Biochemist: The target is the small subunit of acetolactate synthase from Bacillota, possibly just one domain of it.

Target sequence: MKHLHVLTVLVENNAGVLSRVAGLFARRAYNIDSLSVGETEDPAKSRMTIATHADDATLTQIKHQLAKLNEVLEIAELNKENAALREHVLIKVAAKERSAVMEICDIFRARIVDISRETLTAELTGGPSKINAFIDQLEQHEIKDLVRTGLTGLPRG

Starting minibinder, 83 residues: GDAEAAEAERIALELVELMEQFPADSPEFKKLKAELKRLAKKTGNPKVANMDFIARILVVAHEMKKQGKLRNLNMRNDPRFLQ

A model of the two together, with the target as the first chain:
């Protein structure tokens, strides 16, 4: 059974590791839904967050292959119980039913960041299910444009 | 059908493997990337879209080589963002 898995990967902060991760996923035909990377509090280290749909055997292979890379320092799996998982979305929606769109934004606690004659643009940061539900609700109102960052996360505690 | 989807998947993997052999700013890389994007758009096949996403990561990796460090990067493999 393929399920969504989220890996956090601590790496040495050099550009070579991104190329090696991409090559690994390509040569083994692994799925990759999103990739986020940025510096940690130690500027010599960066953290990648990789979201992938995989079965258990494939996920085990992915973890083993990542661990072989010299730049990889730590690998862990994140889930909603053990981590803060967040994604940011910007979504531009037609303003034909402005009050209805604003009500959806209020319910999800999304922030309206731009208003024009023809559109409303909202931002939301949240977990995967909240982001997806927000987008699903707004699909009834003609989405003009949508930008998603992909997941990032840190373990809880 | 399944045979057509499998063929597109094989072509996409071959394109990415060839792209790895060329500098990302080379004419060869750019031509292969354009062909892969066309294939992903034409077929709508998730596995081909995955290969196109990986190719986009390779472009970013090349650009970062000049800096010697990873920069902040957020990328989603979402068909809406492949066009």
């Amino acid at each position: 059974m393929k399920h969504l898995h989220v890996l956090t990967v601590l790496v040495e902060n050099n550009a070579g590791v991104l190329s090696r991760v991409a090559g690994l996923f390509a040569r083994r035909a692994y799925n990759i839904d999103s990739l986020s990377v940025g510096e940690t509090e130690d500027p010599a280290k960066s953290r990648m967050t990789i979201a992938t749909h995989a079965d258990d055997a494939t996920l085990t292979q992915i973890k083993h292959q990542l661990a072989k890379l010299n730049e990889v320092l730590e690998i862990a799996e994140l889930n909603k119980e053990n981590a803060a998982l967040r994604e940011h979305v910007l979504i531009k929606v037609a303003a034909k039913e402005r009050s209805a769109v604003m009500e959806i934004c209020d319910i999800f606690r999304a922030r309206i960041v731009d208003i024009s004659r023809e559109t409303l643009t909202a931002e939301l940061t949240g977990g995967p299910s909240k982001i997806n539900a927000f987008i699903d609700q707004l699909e009834q109102h003609e989405i003009k444009d949508l930008v998603r960052t992909g997941l990032t996360g840190l373990p809880r505690g | 059908g399944d045979a057509e989807a499998a063929e597109a998947e094989r072509i996409a993997l071959e394109l990415v493997e060839l792209m790895e052999q060329f500098p990302a700013d080379s004419p060869e890389f750019k031509k292969l990337k354009a062909e892969l994007k066309r294939l992903a758009k034409k077929t709508g096949n998730p596995k081909v879209a995955n290969m196109d996403f990986i190719a986009r990561i390779l472009v970013v990796a090349h650009e970062m080589k000049k800096q010697g460090k990873l920069r902040n990067l957020n990328m989603r493999n979402d068909p809406r963002f492949l066009q």

What does the site look like?

Structural biologist: The target offers a largely nonpolar helix face, including L18, A22, F25 and A26, beside an exposed strand running through L35 and V37. All structures and binding effects here are computed predictions, with no experimental measurements behind them. Each variant is compared with the reference, the best design so far.

Biochemist: Take M to Q at position 51. That methionine, in the binder's third helix, rests against target A26 and A29.

Structural biologist: This is predicted to destabilize the complex greatly, and no reliable binding arrangement emerges. The starting design may depend on that nonpolar contact, but the cause is unclear.

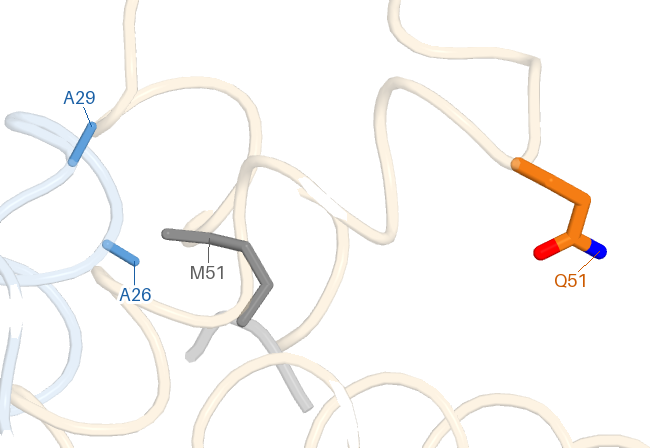
M to Q at position 51 overlaid on the reference pose near target A26 and A29, with the old side chain gray, the new one orange and target residues blue. Dashes in these pictures mark polar contacts in a single prediction; the text follows the consensus of the predictions, so the two can differ.

Biochemist: What about F to H at position 53, A to L at position 61 and F to W at position 81? The originals touch target I32, L18 and S19, and L146, respectively.

Structural biologist: A large destabilization is predicted, with no dependable placement of the binder. Leucine might crowd the target helix, or histidine might be too polar for I32; their effects can't be separated.

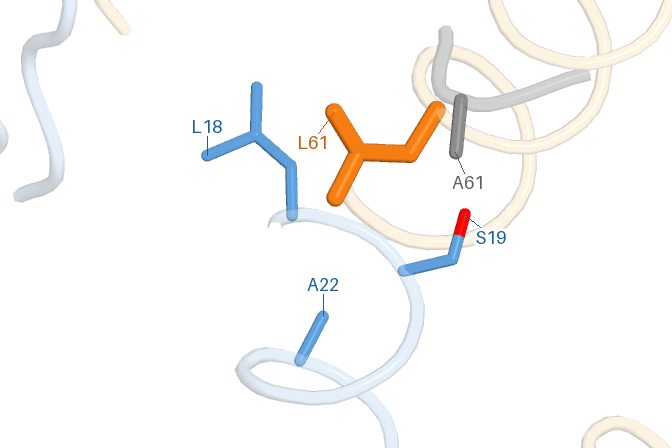
A to L at position 61, with target L18, S19 and A22.

Biochemist: Consider G to Q at position 68, L to T at position 70 and F to I at position 81. G68 grazes target N13 to A15, and F81 meets target L146. L70 contacts target V17, L18 and V37, and its backbone hydrogen-bonds to N13.

Structural biologist: Together they are predicted to destabilize the complex severely, leaving the docking uncertain. Threonine may cover that nonpolar patch poorly, though the other changes could matter as much.

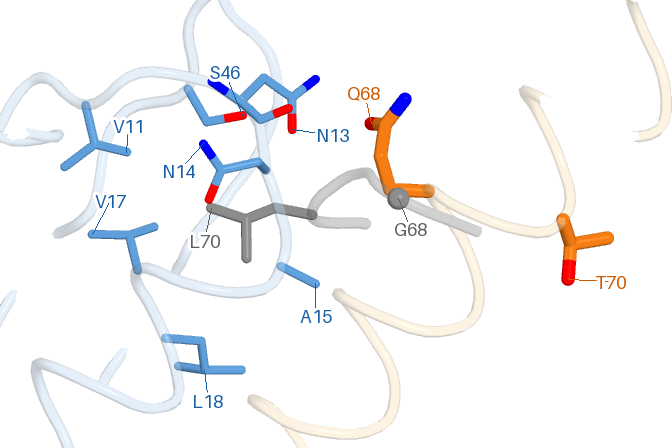
L to T at position 70 and G to Q at position 68, overlaid on the reference pose near target N13, V17 and L18.

Biochemist: And N to L at position 50, M to Y at position 75 and R to Y at position 76? N50 hydrogen-bonds to the backbone of target Y30 and I32, M75 pairs backbones with target L35, and R76 forms a salt bridge with target E87.

Structural biologist: The predicted complex is far less stable and has no trustworthy geometry. Leucine cannot make side-chain hydrogen bonds and tyrosine lacks arginine's charge, so lost polar contacts plausibly contribute.

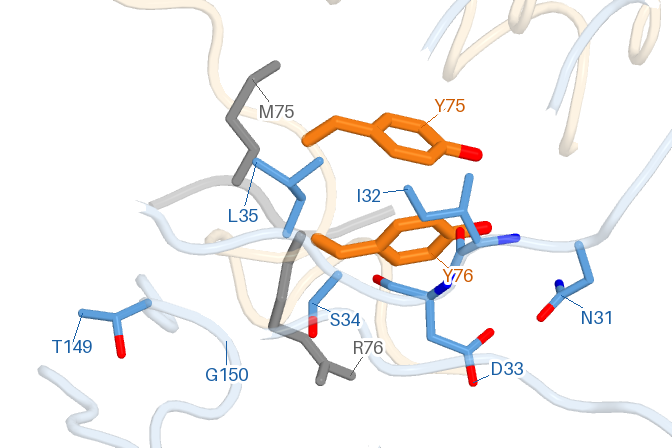
R to Y at position 76 and M to Y at position 75, overlaid on the reference pose near target S34, L35 and T149.

Biochemist: How does I to T at position 54 fare? The isoleucine sits against target F25, A26 and I32.

Structural biologist: That change alone is predicted to destabilize the complex sharply, and the binder finds no convincing position. Threonine is smaller and carries a hydroxyl, which probably suits this greasy patch poorly.

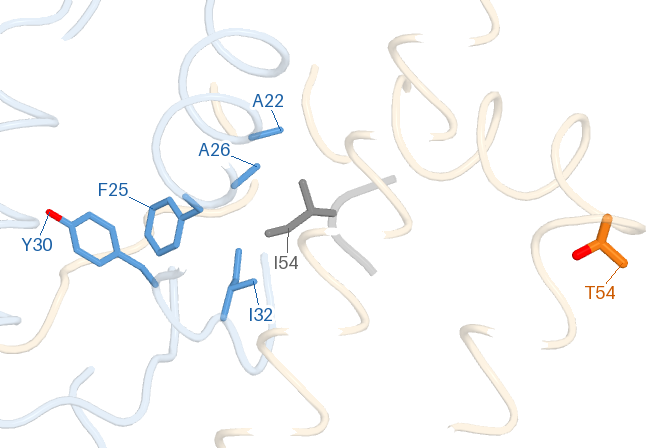
I to T at position 54, overlaid on the reference pose near target F25, A26 and I32.

Biochemist: Take I to L at position 57, L to E at position 70 and L to D at position 73. All three originals touch target L18, with the leucines also meeting V37.

Structural biologist: The prediction is a major destabilization, without a credible bound structure. Burying carboxylates against nonpolar side chains is costly, which may explain it, though no change is isolated.

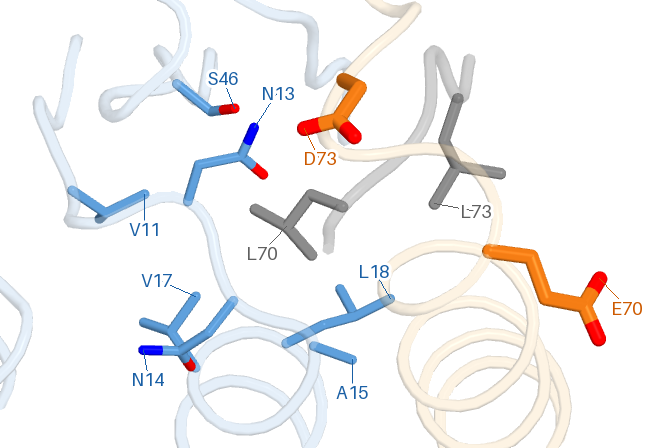
L to E at position 70 and L to D at position 73, overlaid on the reference pose near target N13, V17 and L18.

Biochemist: What of N to T at position 50, G to T at position 68 and L to N at position 70? N50 bonds to the target backbone, G68 skims the target's N13 loop, and L70 covers target V17, L18 and V37.

Structural biologist: These are predicted to destabilize the complex heavily, and its arrangement is unresolved. Threonine may not reach N50's partners, while asparagine offers less nonpolar surface than leucine.

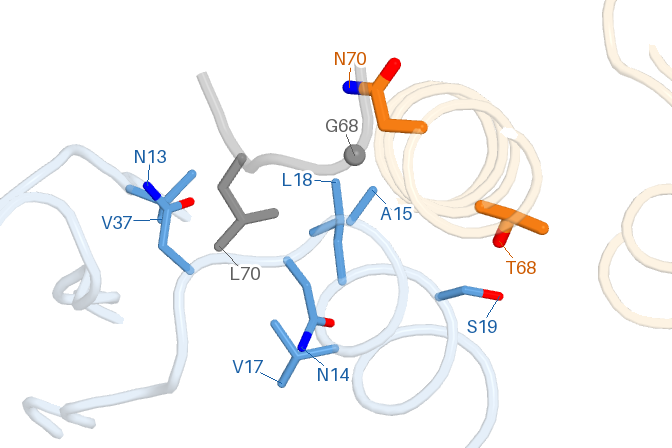
L to N at position 70 and G to T at position 68, overlaid on the reference pose near target N13, V17 and L18.

Biochemist: And G to E at position 68 by itself? The glycine only brushes target N13, N14 and A15.

Structural biologist: Predicted stability falls steeply. The glutamate makes no lasting target contact, so contacts don't explain it. Glycine may allow a backbone turn that other residues resist, which would also fit the glutamine and threonine variants.

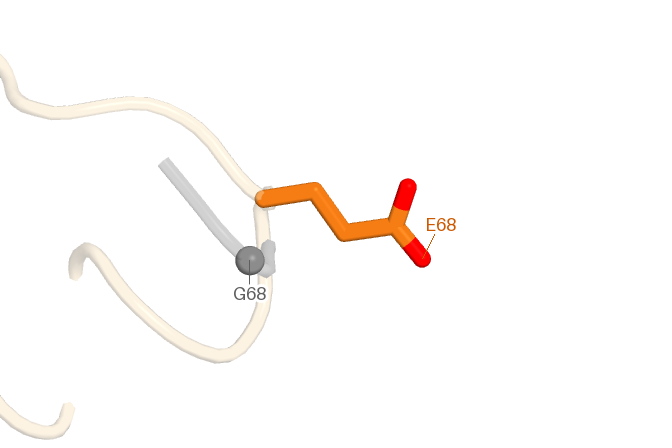
G to E at position 68, with no target residue close enough to show.

Biochemist: Consider K to E at position 65, R to G at position 71 and N to S at position 74. K65 grazes target A15, R71 grazes target V37, and N74 leans on target T149.

Structural biologist: This set is predicted to stabilize the complex and becomes the reference. E65 contacts target A15 and G16 and hydrogen-bonds to S19, S74 bonds to the backbone of target T149, and G71 stays marginal. Binder M64 also reaches target L18, while binder N77 loses its bond to target I32. The new hydrogen bonds may help, but the changes share the credit.

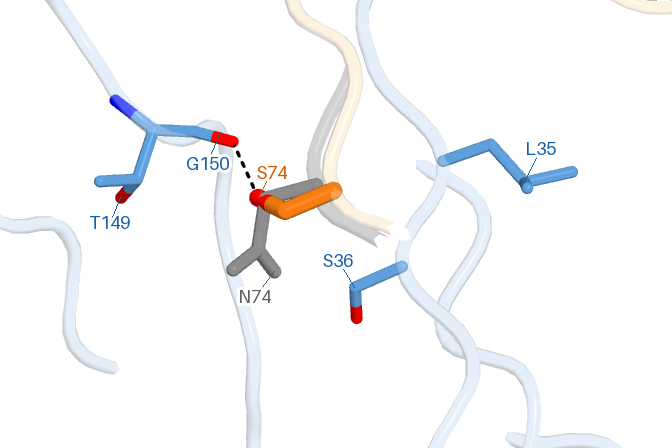
N to S at position 74, with target L35, S36, T149 and G150.

Biochemist: What about N to A at position 72, a loop residue lightly touching target V37, G38 and E39?

Structural biologist: Predicted stability is essentially unchanged, so the reference stays. Alanine just brushes target V37, and binder N77 regains its bond to I32. The asparagine side chain seems to contribute little.

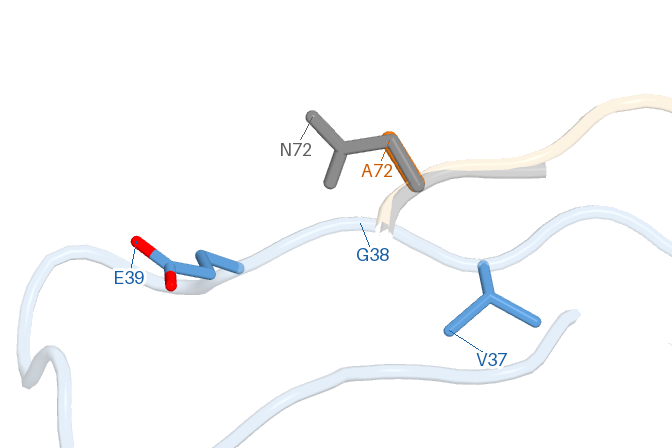
N to A at position 72, with target V37, G38 and E39.

Biochemist: And M to F at position 75, where the binder's backbone pairs with target L35?

Structural biologist: It is predicted to destabilize the complex drastically, with no reliable docking. A backbone bond doesn't explain a side-chain preference. Perhaps a rigid ring fits badly here, as tyrosine may have earlier.

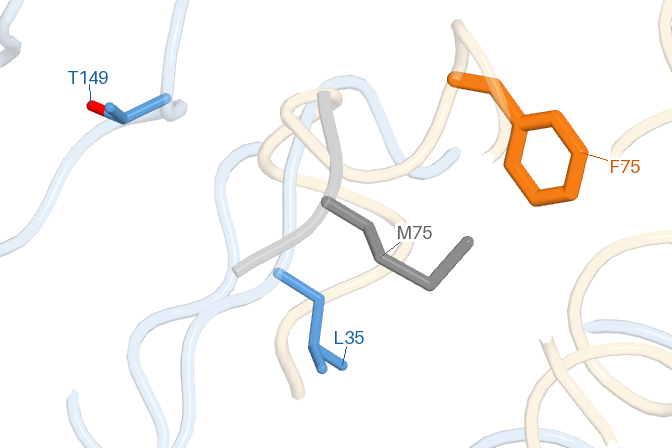
M to F at position 75, overlaid on the reference pose near target L35 and T149.

Biochemist: How about F to Q at position 53? The ring lies against target I32.

Structural biologist: A large loss of stability is predicted. Glutamine keeps no consistent target contact, suggesting that I32 needs a broad nonpolar partner.

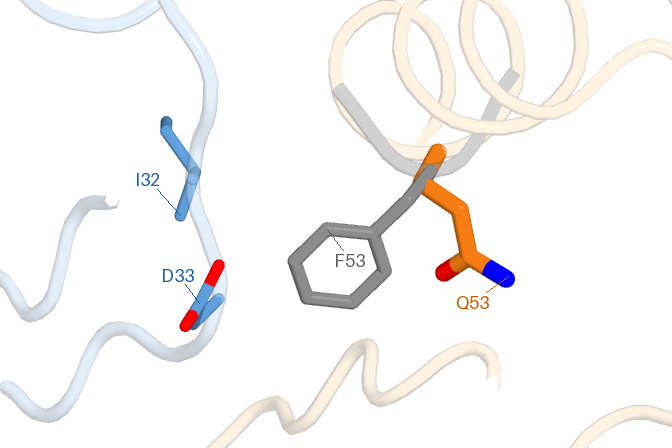
F to Q at position 53, with target I32 and D33.

Biochemist: Then F to Y at position 53, starting from the same contact with target I32?

Structural biologist: Tyrosine is predicted to destabilize the complex, though less than glutamine. It keeps the I32 contact and adds a hydrogen bond to the backbone of target L35. That bond may not repay the cost of taking a hydroxyl out of water.

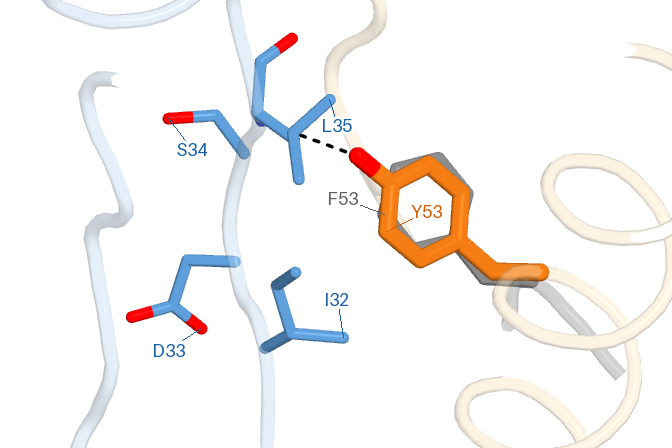
F to Y at position 53, with target I32, D33, S34 and L35.

Biochemist: Take L to I at position 58, which touches target A22.

Structural biologist: The complex is predicted to be about as stable, and leucine is retained. Isoleucine still meets A22, so either shape seems adequate. Binder K47 also comes near the like-charged target K2, with no evident net cost.

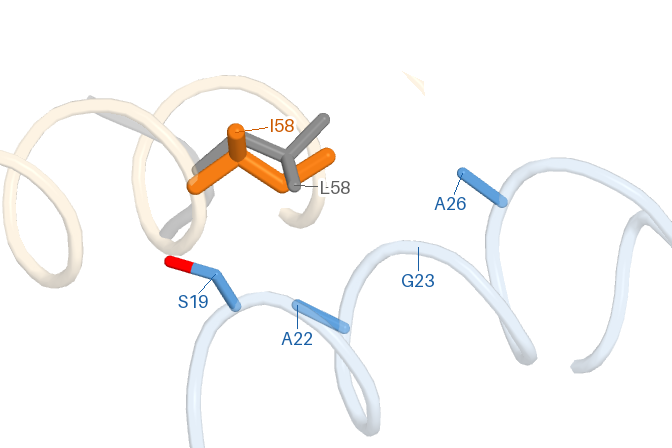
L to I at position 58, with target S19, A22, G23 and A26.

Biochemist: What of I to V at position 54, G to V at position 68 and L to E at position 73? I54 contacts target A22, F25, A26 and I32, and G68 grazes target A15. L73 lies against target L35 and V37, pairing backbones with the latter.

Structural biologist: The combination is predicted to destabilize the complex greatly, and no dependable structure results. Reduced packing, a strained loop or a buried charge could each be responsible.

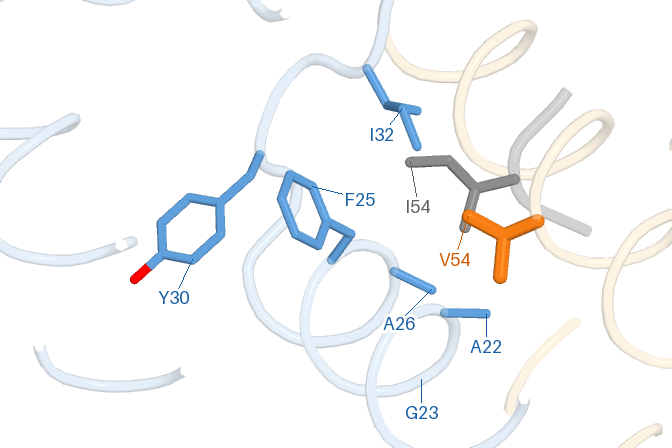
I to V at position 54, with target A22, F25, A26 and I32.

Biochemist: Consider I to E at position 57, E to Q at position 65 and R to H at position 76. I57 touches target L18, A22 and I32, E65 bonds to target S19, and R76 pairs with target E87 while lying near R148.

Structural biologist: Here the predicted destabilization is large. E57 keeps only target A22, Q65 loses the S19 bond, and H76 loses the salt bridge. Binder S74 also releases target T149. These losses probably outweigh any relief of repulsion from R148.

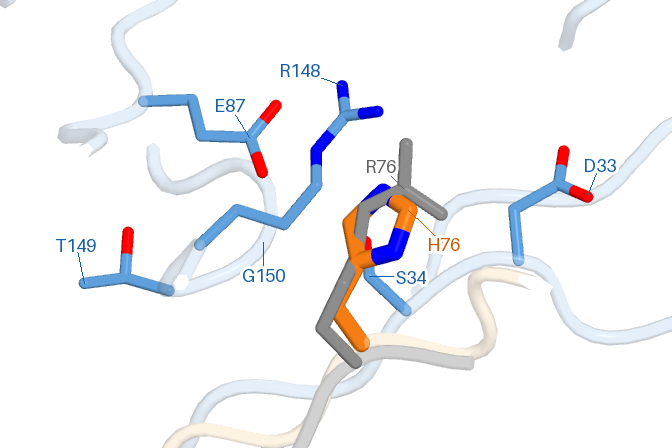
R to H at position 76, with target S34, E87, R148 and G150.

Biochemist: And F to E at position 81, near the binder's tail, where the ring touches target L146?

Structural biologist: No appreciable change in stability is predicted, and the reference stands. Glutamate has no persistent target contact, so the L146 interaction looks dispensable.

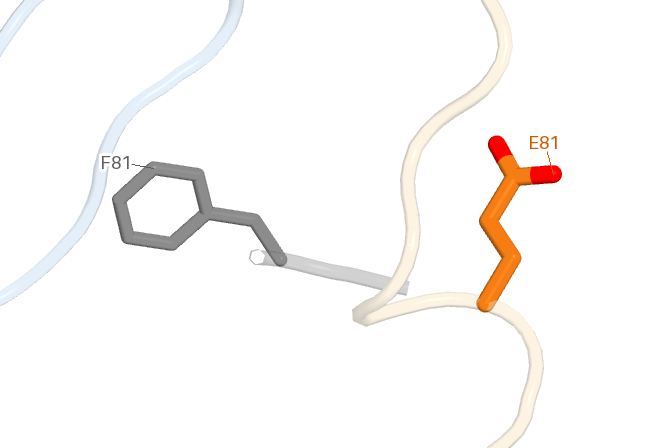
F to E at position 81, with the old binder overlaid on the new pose and no target residue close enough to show.

Biochemist: What about M to Q at position 51 in the current reference, where methionine touches only target A29?

Structural biologist: This time it is predicted to stabilize the complex, and it is carried forward. Q51 hydrogen-bonds to the backbone of target A26, while binder L13 meets target A29 and binder L58 reaches target S19. The same change was very damaging in the starting design. Perhaps the changes at 65, 71 and 74 steady the interface enough for this bond to form.

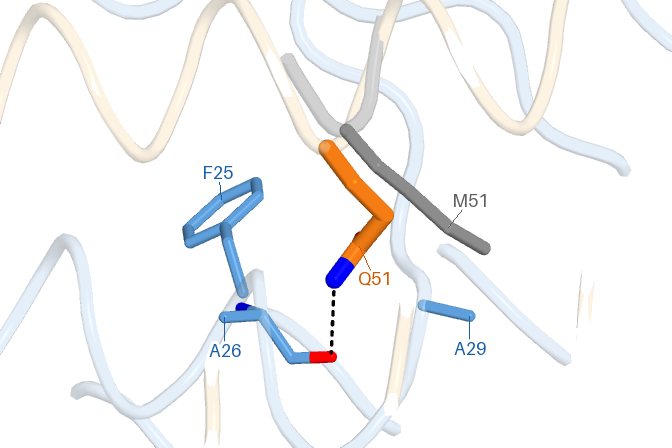
M to Q at position 51, with target F25, A26 and A29.

Biochemist: Take I to A at position 57, V to T at position 60 and D to E at position 78. I57 contacts target L18, A22 and L35, while V60 and D78 skim target L18 and L146, respectively.

Structural biologist: They are predicted to destabilize the complex, so none is kept. A57 only grazes target L18 and A22, T60 settles against L18, and E78 stays peripheral. Binder R76 loses target S34. A gap left by alanine is a plausible cause, though it isn't isolated.

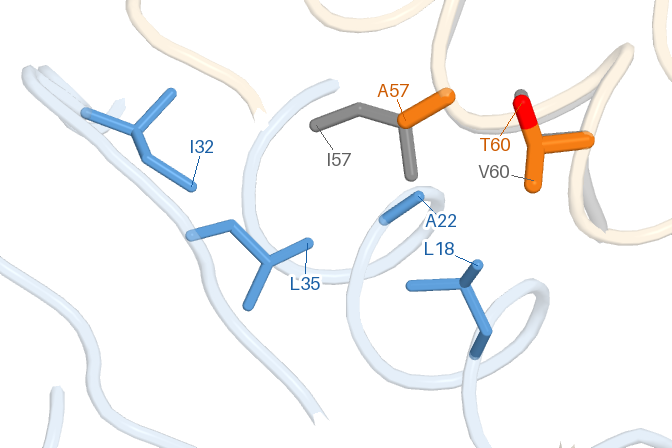
I to A at position 57 and V to T at position 60, with target L18, A22, I32 and L35.

Biochemist: Which design comes out best overall?

Structural biologist: The one combining M to Q at position 51, K to E at position 65, R to G at position 71 and N to S at position 74. Its complex is predicted to be far more stable than the starting one, with a confidently modelled interface.

Final sequence: GDAEAAEAERIALELVELMEQFPADSPEFKKLKAELKRLAKKTGNPKVANQDFIARILVVAHEMEKQGKLGNLSMRNDPRFLQ

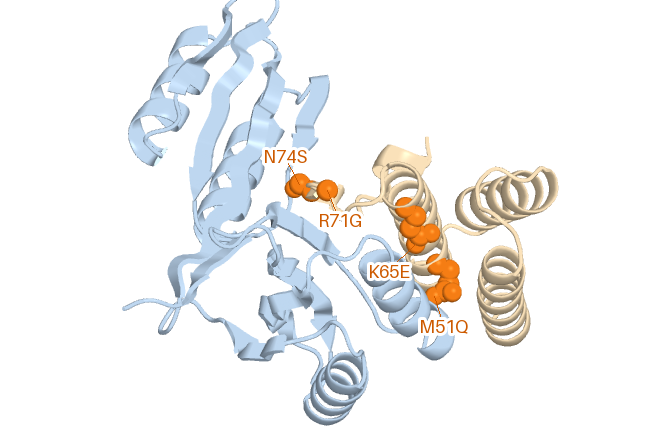
The final complex, with the target pale blue, the binder pale orange and side chains that differ from the start as orange spheres.

Biochemist: So what does this target want from a binder?

Structural biologist: The predictions favor a nonpolar core, with binder F53, I54, I57, L70 and L73 covering target L18, A22, F25, I32, L35 and V37. Single changes support that at 53 and 54; elsewhere the evidence comes from combinations. They also favor glycine at 68 and methionine at 75, within a binder segment whose backbone pairs with the target strand.

Around that core, the favored design places polar groups by specific partners. Binder N50, Q51 and S74 bond to the target backbone, E65 bonds to target S19, and E20 and R76 pair with target R27 and E87. Q51 helps only with the other retained changes present. Binder positions 58, 72 and 81 tolerate the single changes tried. The predictions argue against polar or smaller residues in the core, an aromatic ring at 75, and assuming that an extra hydrogen bond always helps.